Side-chain changes in a minibinder against an archaeal GTP-binding protein

The starting design is a 64-residue minibinder that lays its first helix and the preceding loop against an archaeal GTP-binding protein, while its C-terminal region reaches a second patch.

Target sequence: MTEDIEFEVKKMRILTANNVLNTYPYLSGKLRGVYKVCVTGSSGSGKTTMIRCFDPEAHGREVPRYFYVDYELLKENPDLFPESNTATQTFDFTVVALLIGGEDKADIIKFSDLTEEFIDEKKVKWVTIFYLFGTPGQWRFKDIRAFAERRSDGVIFIIDPIDPKLKENFEDFREQVIKNVERKVPIIYVVNKQDLPNVFASKDLQKELNLTEKELFNMSALKCQNISRPIIALIKKMQEEELGKKK

Starting binder: LSNADFDREDIRELDRLFEATIGEDGLPAEFSNSKEFLESSISGESEEEKAARIFGIPLEFLSL

A model of the two together, with the target as the first chain:
């Protein structure tokens, strides 16, 4: 079961990468992969704010007409997925490119800003594309959260350091994420709101949450500070696992 | 390119990892066996529809 899922996800990454290369042939020789990443955590943890750091125009919007997208299930069971649901259900979505250039330089930009001219002028060496989904934190949107997390290649889990139920919510949402992704994938944790005085930081939470310094980072989504570090950590874990699978 | 928020050692290590996983045509080495990938189509489904179904990504988002 799990091996079949991993095999299908790998094949779909290949399909997606080839589609990108057909559309953007100047990425040939530079594209390292196309990944789906969910940004999740409890309500008020800063998921939307982090997404907007990469694309200020990426906002919580009404769910696209495809948020119940399992086309086979929709065709066979149209009554389960009403098309005209106007309830306020939102998630944020953006596509970003991680760029690595010479002299150990890097950047993360909105993919729509990546042009052939940009690649040439900035001497971009490697491009990795991330589909970033910011999930709604309220439990009443669990179906939308499940869709956003489904078959993700990796997870960025945002911890709210001022949550009076921090450990309970951490355990509850982490369990839900693992269930919804349906496969073992890298998870990187961030302690948000580090712009506030006197809040828990990553070093205060490592032991209590049983996390290492390689998987738990500080961030201020409000100030867009240290927002790239969890993405770098995530792709490093993904690439290390890929090397471990090559024999 | 900006290095303001990036650890140079992390970037250097990631560059090395990308070099180690590169395959034919500049794709990761796991993509070099595209024969299996081409043979996995199901009847009547486009490649984009398959990706949308498996990844849980709306079809309109696969066409970047």
């Amino acid at each position: 079961m799990t091996e079949d899922i991993e095999f299908e996800v790998k094949k779909m990454r290949i399909l997606t990468a080839n589609n990108v290369l057909n559309t953007y042939p100047y990425l040939s020789g530079k594209l390292r992969g196309v990944y789906k990443v969910c940004v999740t955590g409890s309500s008020g943890s800063g998921k939307t704010t982090m997404i907007r750091c990469f694309d200020p125009e990426a906002h919580g919007r009404e769910v696209p007409r495809y948020f119940y997208v399992d086309y086979e299930l929709l065709k066979e069971n149209p009554d389960l997925f009403p098309e005209s649901n106007t309830a306020t259900q939102t998630f944020d979505f953006t596509v970003v490119a991680l760029l690595i250039g010479g002299e150990d330089k890097a950047d993360i930009i909105k993919f729509s800003d990546l042009t052939e001219e940009f690649i040439d002028e900035k001497k971009v060496k490697w491009v990795t594309i991330f589909y970033l989904f910011g999930t709604p934190g309220q439990w009443r949107f669990k179906d939308i959260r499940a869709f956003a997390e489904r078959r993700s290649d990796g997870v960025i889990f945002i911890i709210d350091p001022i949550d009076p139920k921090l450990k309970e919510n951490f355990e509850d949402f982490r369990e839900q994420v693992i269930k919804n992704v349906e496969r073992k994938v890298p998870i990187i944790y961030v302690v948000n709101k580090q712009d506030l005085p006197n809040v828990f930081a990553s070093k205060d939470l490592q032991k209590e949450l049983n996390l290492t310094e390689k998987e738990l980072f500080n961030m201020s989504a409000l100030k867009c500070q240290n927002i790239s570090r969890p993405i770098i950590a995530l792709i490093k874990k993904m690439q290390e696992e890929e090397l471990g699978k090559k024999k | 390119l900006s290095n303001a928020d990036f650890d140079r050692e992390d970037i250097r290590e990631l560059d090395r990892l990308f070099e180690a996983t590169i395959g034919e045509d500049g794709l990761p080495a796991e993509f070099s066996n595209s024969k299996e990938f081409l043979e996995s189509s199901i009847s009547g489904e486009s490649e984009e529809e398959k990706a949308a179904r498996i990844f849980g990504i709306p079809l309109e988002f696969l066409s970047l």

The first helix lies between target strand residues I100 and W126 and the target helix bearing I235, K236 and Q239. All structures and outcomes here are computed, with none measured in a laboratory. Each variant changes binder residues in the baseline, the best design so far, and is compared with it.

L59Y changes a binder loop residue with no persistent target contact. The variant's predicted binding is on par with the baseline, and L59 stays. The tyrosine also finds no lasting partner, which probably explains the indifference.

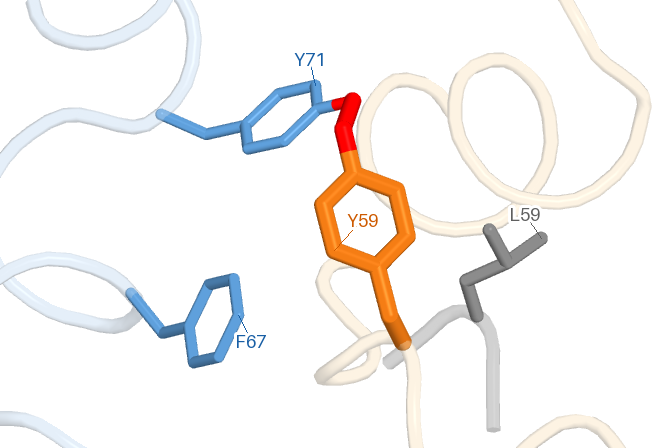
L59Y near target F67 and Y71, with the old side chain gray, the new one orange and target residues blue. The close-ups each come from a single predicted structure, whose polar contacts are dashed; the text goes by what most predictions agree on, which may be fewer bonds.

L14M/F31L alters first-helix L14, which rests on target I100, I235 and K236, and second-helix F31, which has no stable contact. The pair probably disfavors predicted binding and is dropped. M14 adds target I232 and L31 reaches target I14, but the binder shifts and its E19 loses a salt bridge to target K125. The added packing may not repay that displacement.

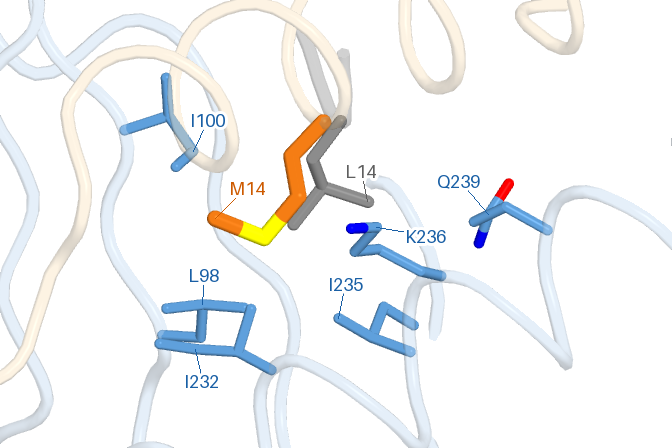
L14M among target I100, I232, I235 and K236.

F6Q/S40Y changes two loop residues: F6, nestled against target A106, D107, I108, S228 and I232, and the unengaged S40. The modelled grip is looser than before. In a shifted pose, Y40 meets target F7, E8 and K11, but Q6 holds nothing. Lost aromatic packing is a plausible cause, though the changes are not separated.

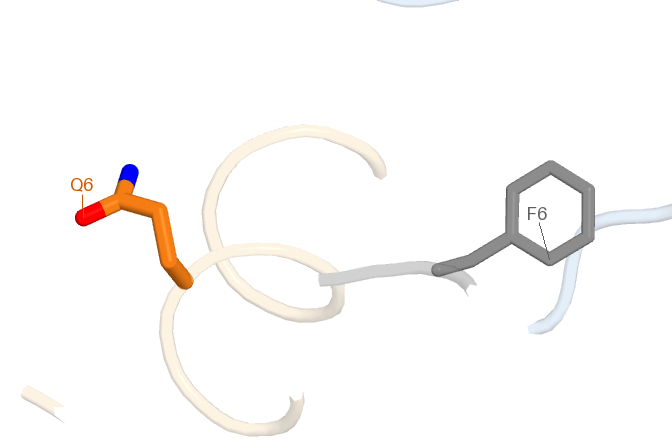
F6Q, with the old binder laid onto the new pose.

A29L enlarges a second-helix residue that has no regular partner. The prediction is a gain in affinity, and this variant becomes the baseline. L29 lies against target K246, presumably using the lysine's hydrocarbon stem. Elsewhere, binder K35 gains bonds to target R151 and D153.

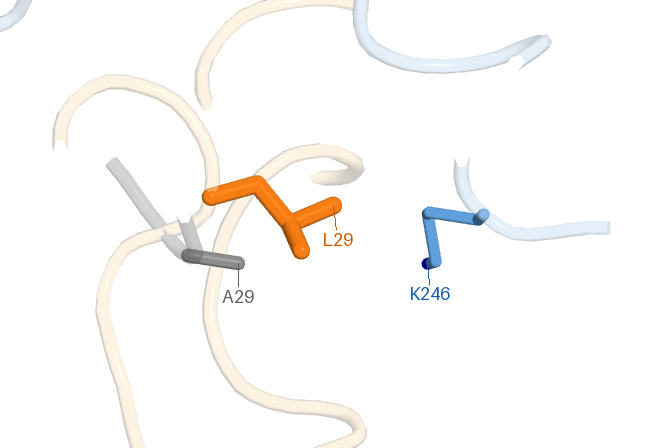
A29L beside target K246.

F18L/E30F replaces first-helix F18, seated among target R32, I100, W126, I235 and Q239, and second-helix E30, which lacks a steady partner. In this binder, the pair is a predicted setback. F30 reaches target R13 and Y35, but L18 loses target I100 and I235 as the pose moves. Leucine may underfill the pocket.

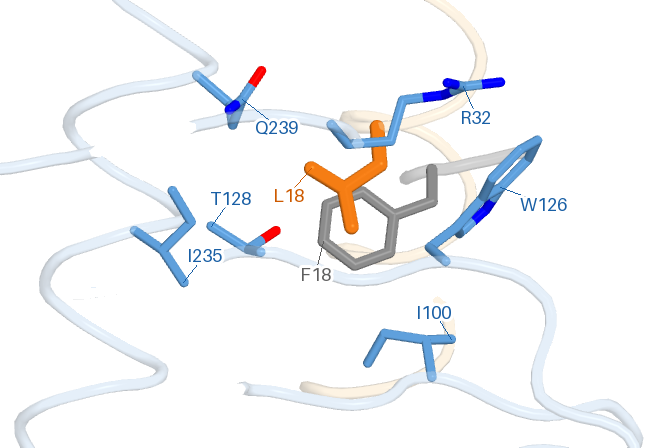
F18L among target R32, I100, W126 and Q239.

R8G/K35H changes first-helix R8, salt-bridged to target D104, and loop residue K35, bonded to target D153 and the R151 backbone. Binding is expected to match the baseline, and neither change is kept. G8 loses contact, while H35 hydrogen-bonds to target R151 and R183. The losses and gains may cancel, or both may be minor.

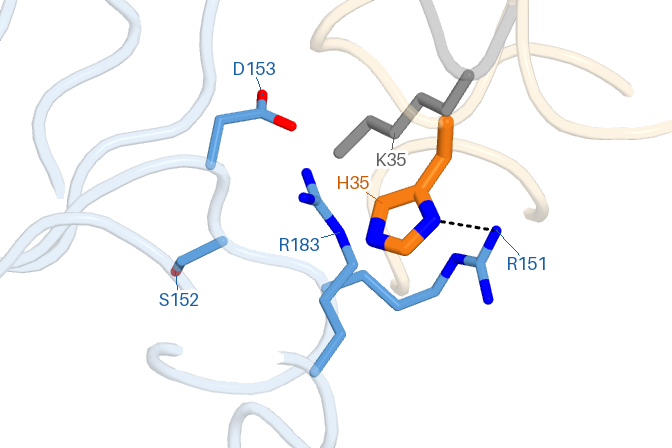
K35H near target R151, D153 and R183.

E13D/P58I shortens first-helix E13, salt-bridged to target K236, and replaces loop residue P58, which touches target F147. Computed binding is weaker than the baseline's. D13 keeps the bridge, whereas I58 meets target T16 in an altered pose. Losing proline's rigidity may matter, but neither change is tested alone.

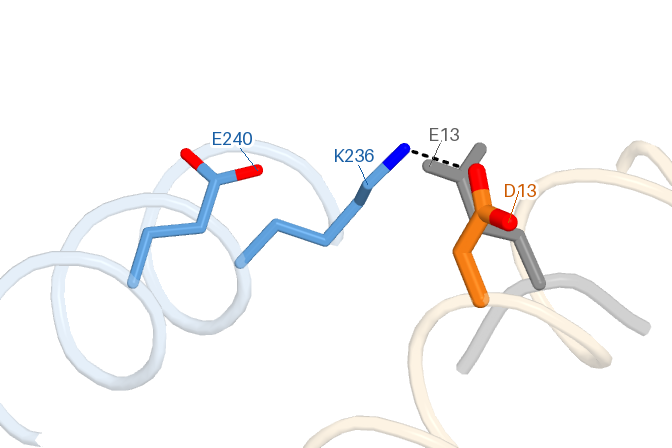
E13D beside target K236 and E240.

A20G removes a methyl group from a first-helix residue that contacts target L243 and K246. On its own, it appears neutral in the model and is not retained. G20 only grazes target R32, suggesting that the alanine's contacts contribute little.

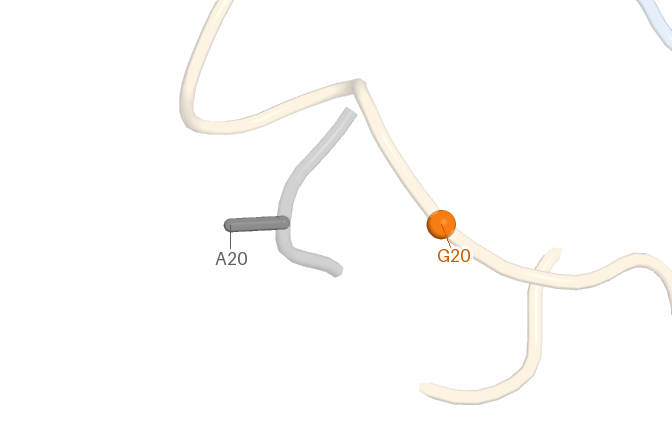
A20G, with the old binder superposed on the new pose.

N33M replaces a second-helix residue that brushes target E242 and K245. The predicted grip is no tighter or looser, so N33 stays. M33 settles against target E242, a charged partner that probably offers methionine little benefit.

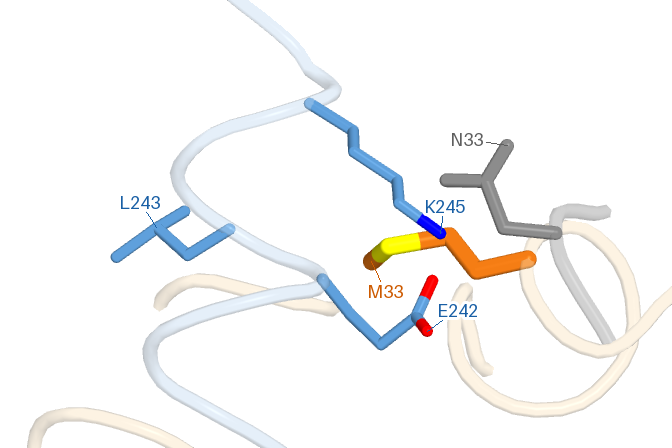
N33M near target E242, L243 and K245.

L29R puts a charge where the binder's leucine leans on target K246. The computed result is a loss in affinity. R29 sits close to that lysine, the pose shifts, and salt bridges to target R151 and D153 disappear. Repulsion between positive charges, which neither alanine nor leucine incurs, is the likely reason.

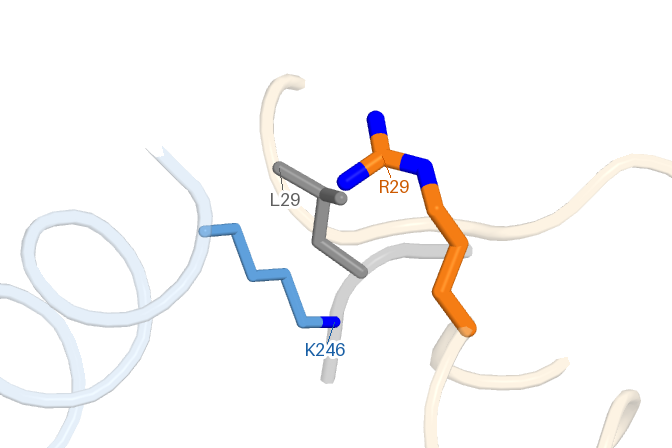
L29R beside target K246.

F18W enlarges the binder ring enclosed by target R32, I100, W126, I235 and Q239. It is a large setback for predicted binding. The tryptophan reaches target L98 and T128 but loses Q239 and the backbone hydrogen bond to R32. The binder moves, suggesting that the double ring is too bulky to sit as phenylalanine does.

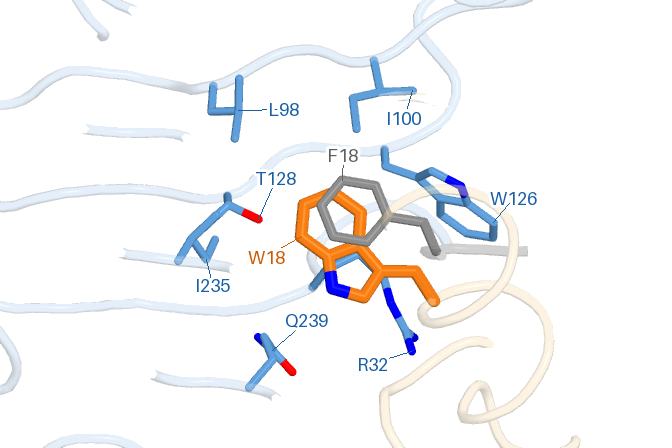
F18W among target R32, L98, I100, W126 and T128.

R8I/F55E changes R8, paired with target D104, and third-helix F55, which lies against target I14, K36 and Y131. The variant is expected to bind more weakly than the baseline. In the shifted complex, I8 touches target D104 without a salt bridge, and E55 disengages. Since R8G/K35H tolerates losing the arginine, the missing F55 packing is the likelier cause.

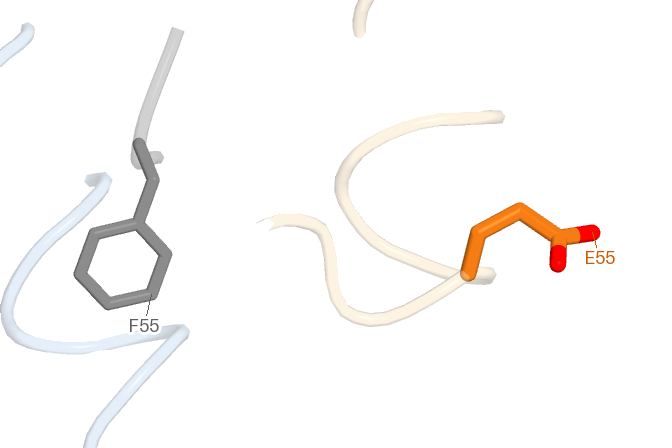
F55E, with the old binder overlaid on the new pose.

F6Y adds a hydroxyl to the binder ring lodged between target strand residues A106 to I108 and helix residues S228 and I232. Its modelled binding is weaker than the baseline's. Y6 hydrogen-bonds to the target A106 backbone but leaves D107, I108 and S228 as the pose changes. The site seems unable to accommodate a polar tip while preserving the packing.

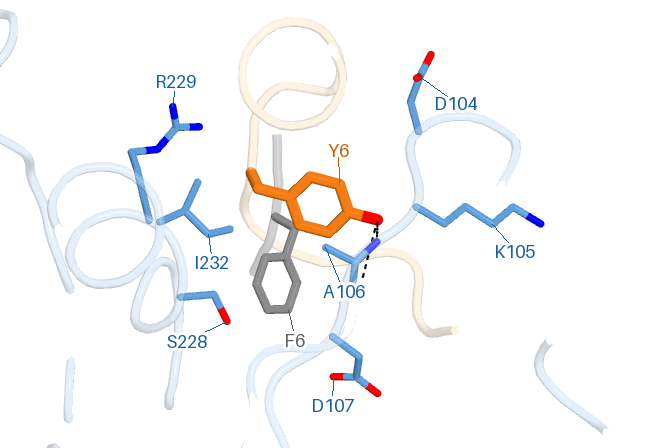
F6Y near target A106, D107, S228 and I232.

E30R/I42E alters second-helix E30 and loop residue I42, neither in sustained contact with the target. Together they are predicted to favor binding, and both enter the baseline. E42 remains free, while R30 forms a salt bridge with target D153, hydrogen-bonds to the V34 backbone and rests against Y35 and E242. The contacts point to arginine complementing this acidic site, although its effect is not isolated.

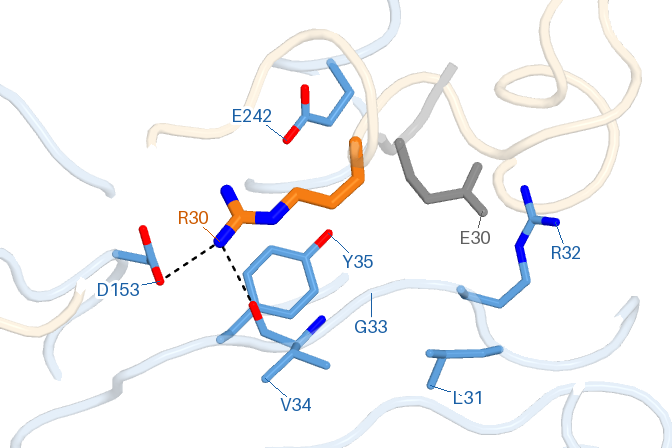
E30R among target V34, Y35, D153 and E242.

R30E/E60I replaces that arginine, paired with target D153, and loop residue E60, which skims target K11. The computed grip is far looser than before. The binder repositions, with I60 unengaged and E30 bridging to target R13 but lying near the like-charged E242. Because binder E42 is still present, this supports a role for R30, though E60I may contribute.

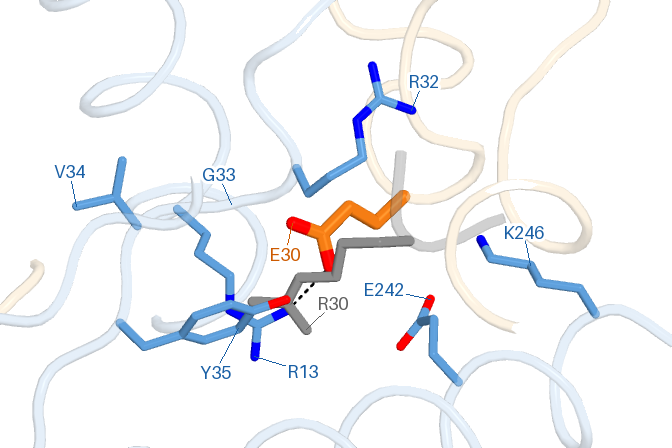
R30E near target R13, Y35 and E242.

F6H/E19V changes F6, in its site between target I108 and I232, and first-helix E19, which contacts target K125 and W126. The prediction is a large loss in affinity. In a displaced pose, H6 bonds to the target A106 backbone but, like tyrosine, gives up D107, I108 and S228. V19 cannot keep the salt bridge to target K125, so both changes may hurt.

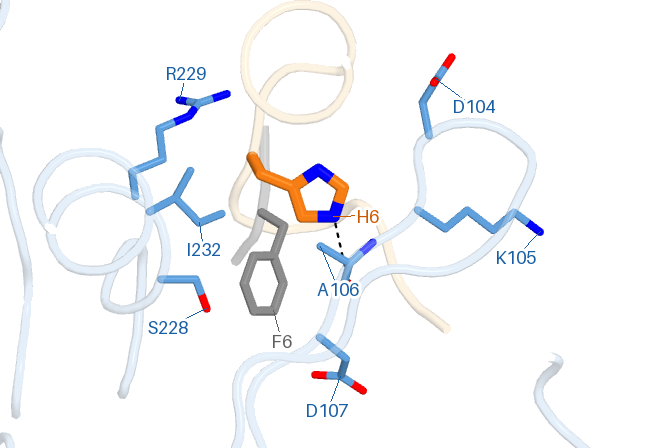
F6H near target A106, D107, S228 and I232.

P28L replaces the loop proline that precedes the binder's second helix and rests on target R32. It is a major setback for modelled binding. L28 meets target I14 instead, and neighbouring binder L29 loses target E242 and K246. Proline's constrained backbone probably helps to position this helix.

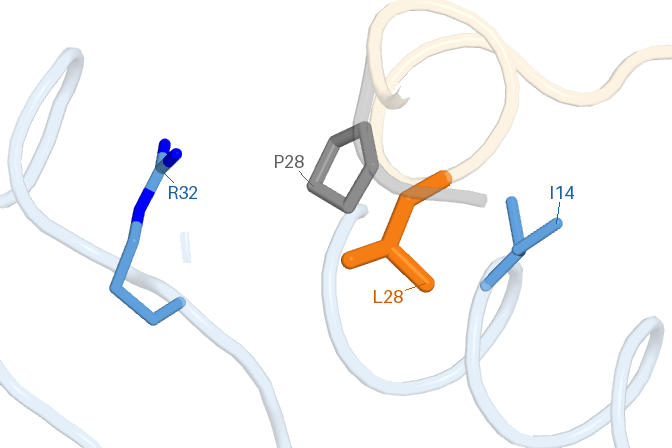
P28L with target I14 and R32, the old binder laid onto the new pose.

F18Y adds a hydroxyl to the binder ring held by target R32, I100, W126, I235 and Q239. Binding is expected to be on par with the baseline, and F18 stays. Y18 preserves those contacts and hydrogen-bonds to target T128, which may just offset the cost of burying a polar group.

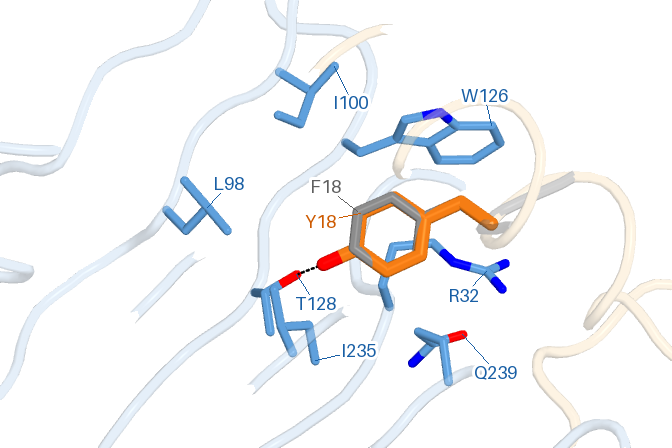
F18Y among target R32, I100, W126 and T128.

The best design overall is A29L/E30R/I42E, which has a confidently modelled interface and is predicted to bind far better than the start.

Final binder: LSNADFDREDIRELDRLFEATIGEDGLPLRFSNSKEFLESSESGESEEEKAARIFGIPLEFLSL

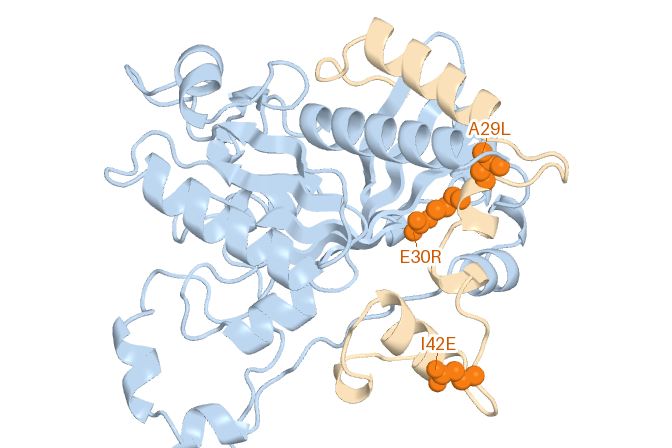
The final complex, with the target pale blue, the binder pale orange and the side chains changed by A29L/E30R/I42E as orange spheres.

The predictions favor a binder with two closely fitted aromatic anchors. Position 6 does best with phenylalanine against target I108 and I232, and every variant with a more polar residue there fares worse. Position 18, beside target I100 and W126, accepts phenylalanine or tyrosine, whereas tryptophan appears too large and leucine possibly too small. Around the start of the second helix, the preferred residues are proline at 28, leucine at 29 against target K246, and probably arginine at 30 facing target D153 and E242.

Paired changes suggest, less firmly, keeping binder L14, F55 and P58 on their largely nonpolar patches and E19 near target K125. Binder positions 20, 33 and 59 tolerate the changes tried. The predictions discourage positive charge beside target K246, probably also negative charge at binder position 30, and new contacts bought by displacing the anchors.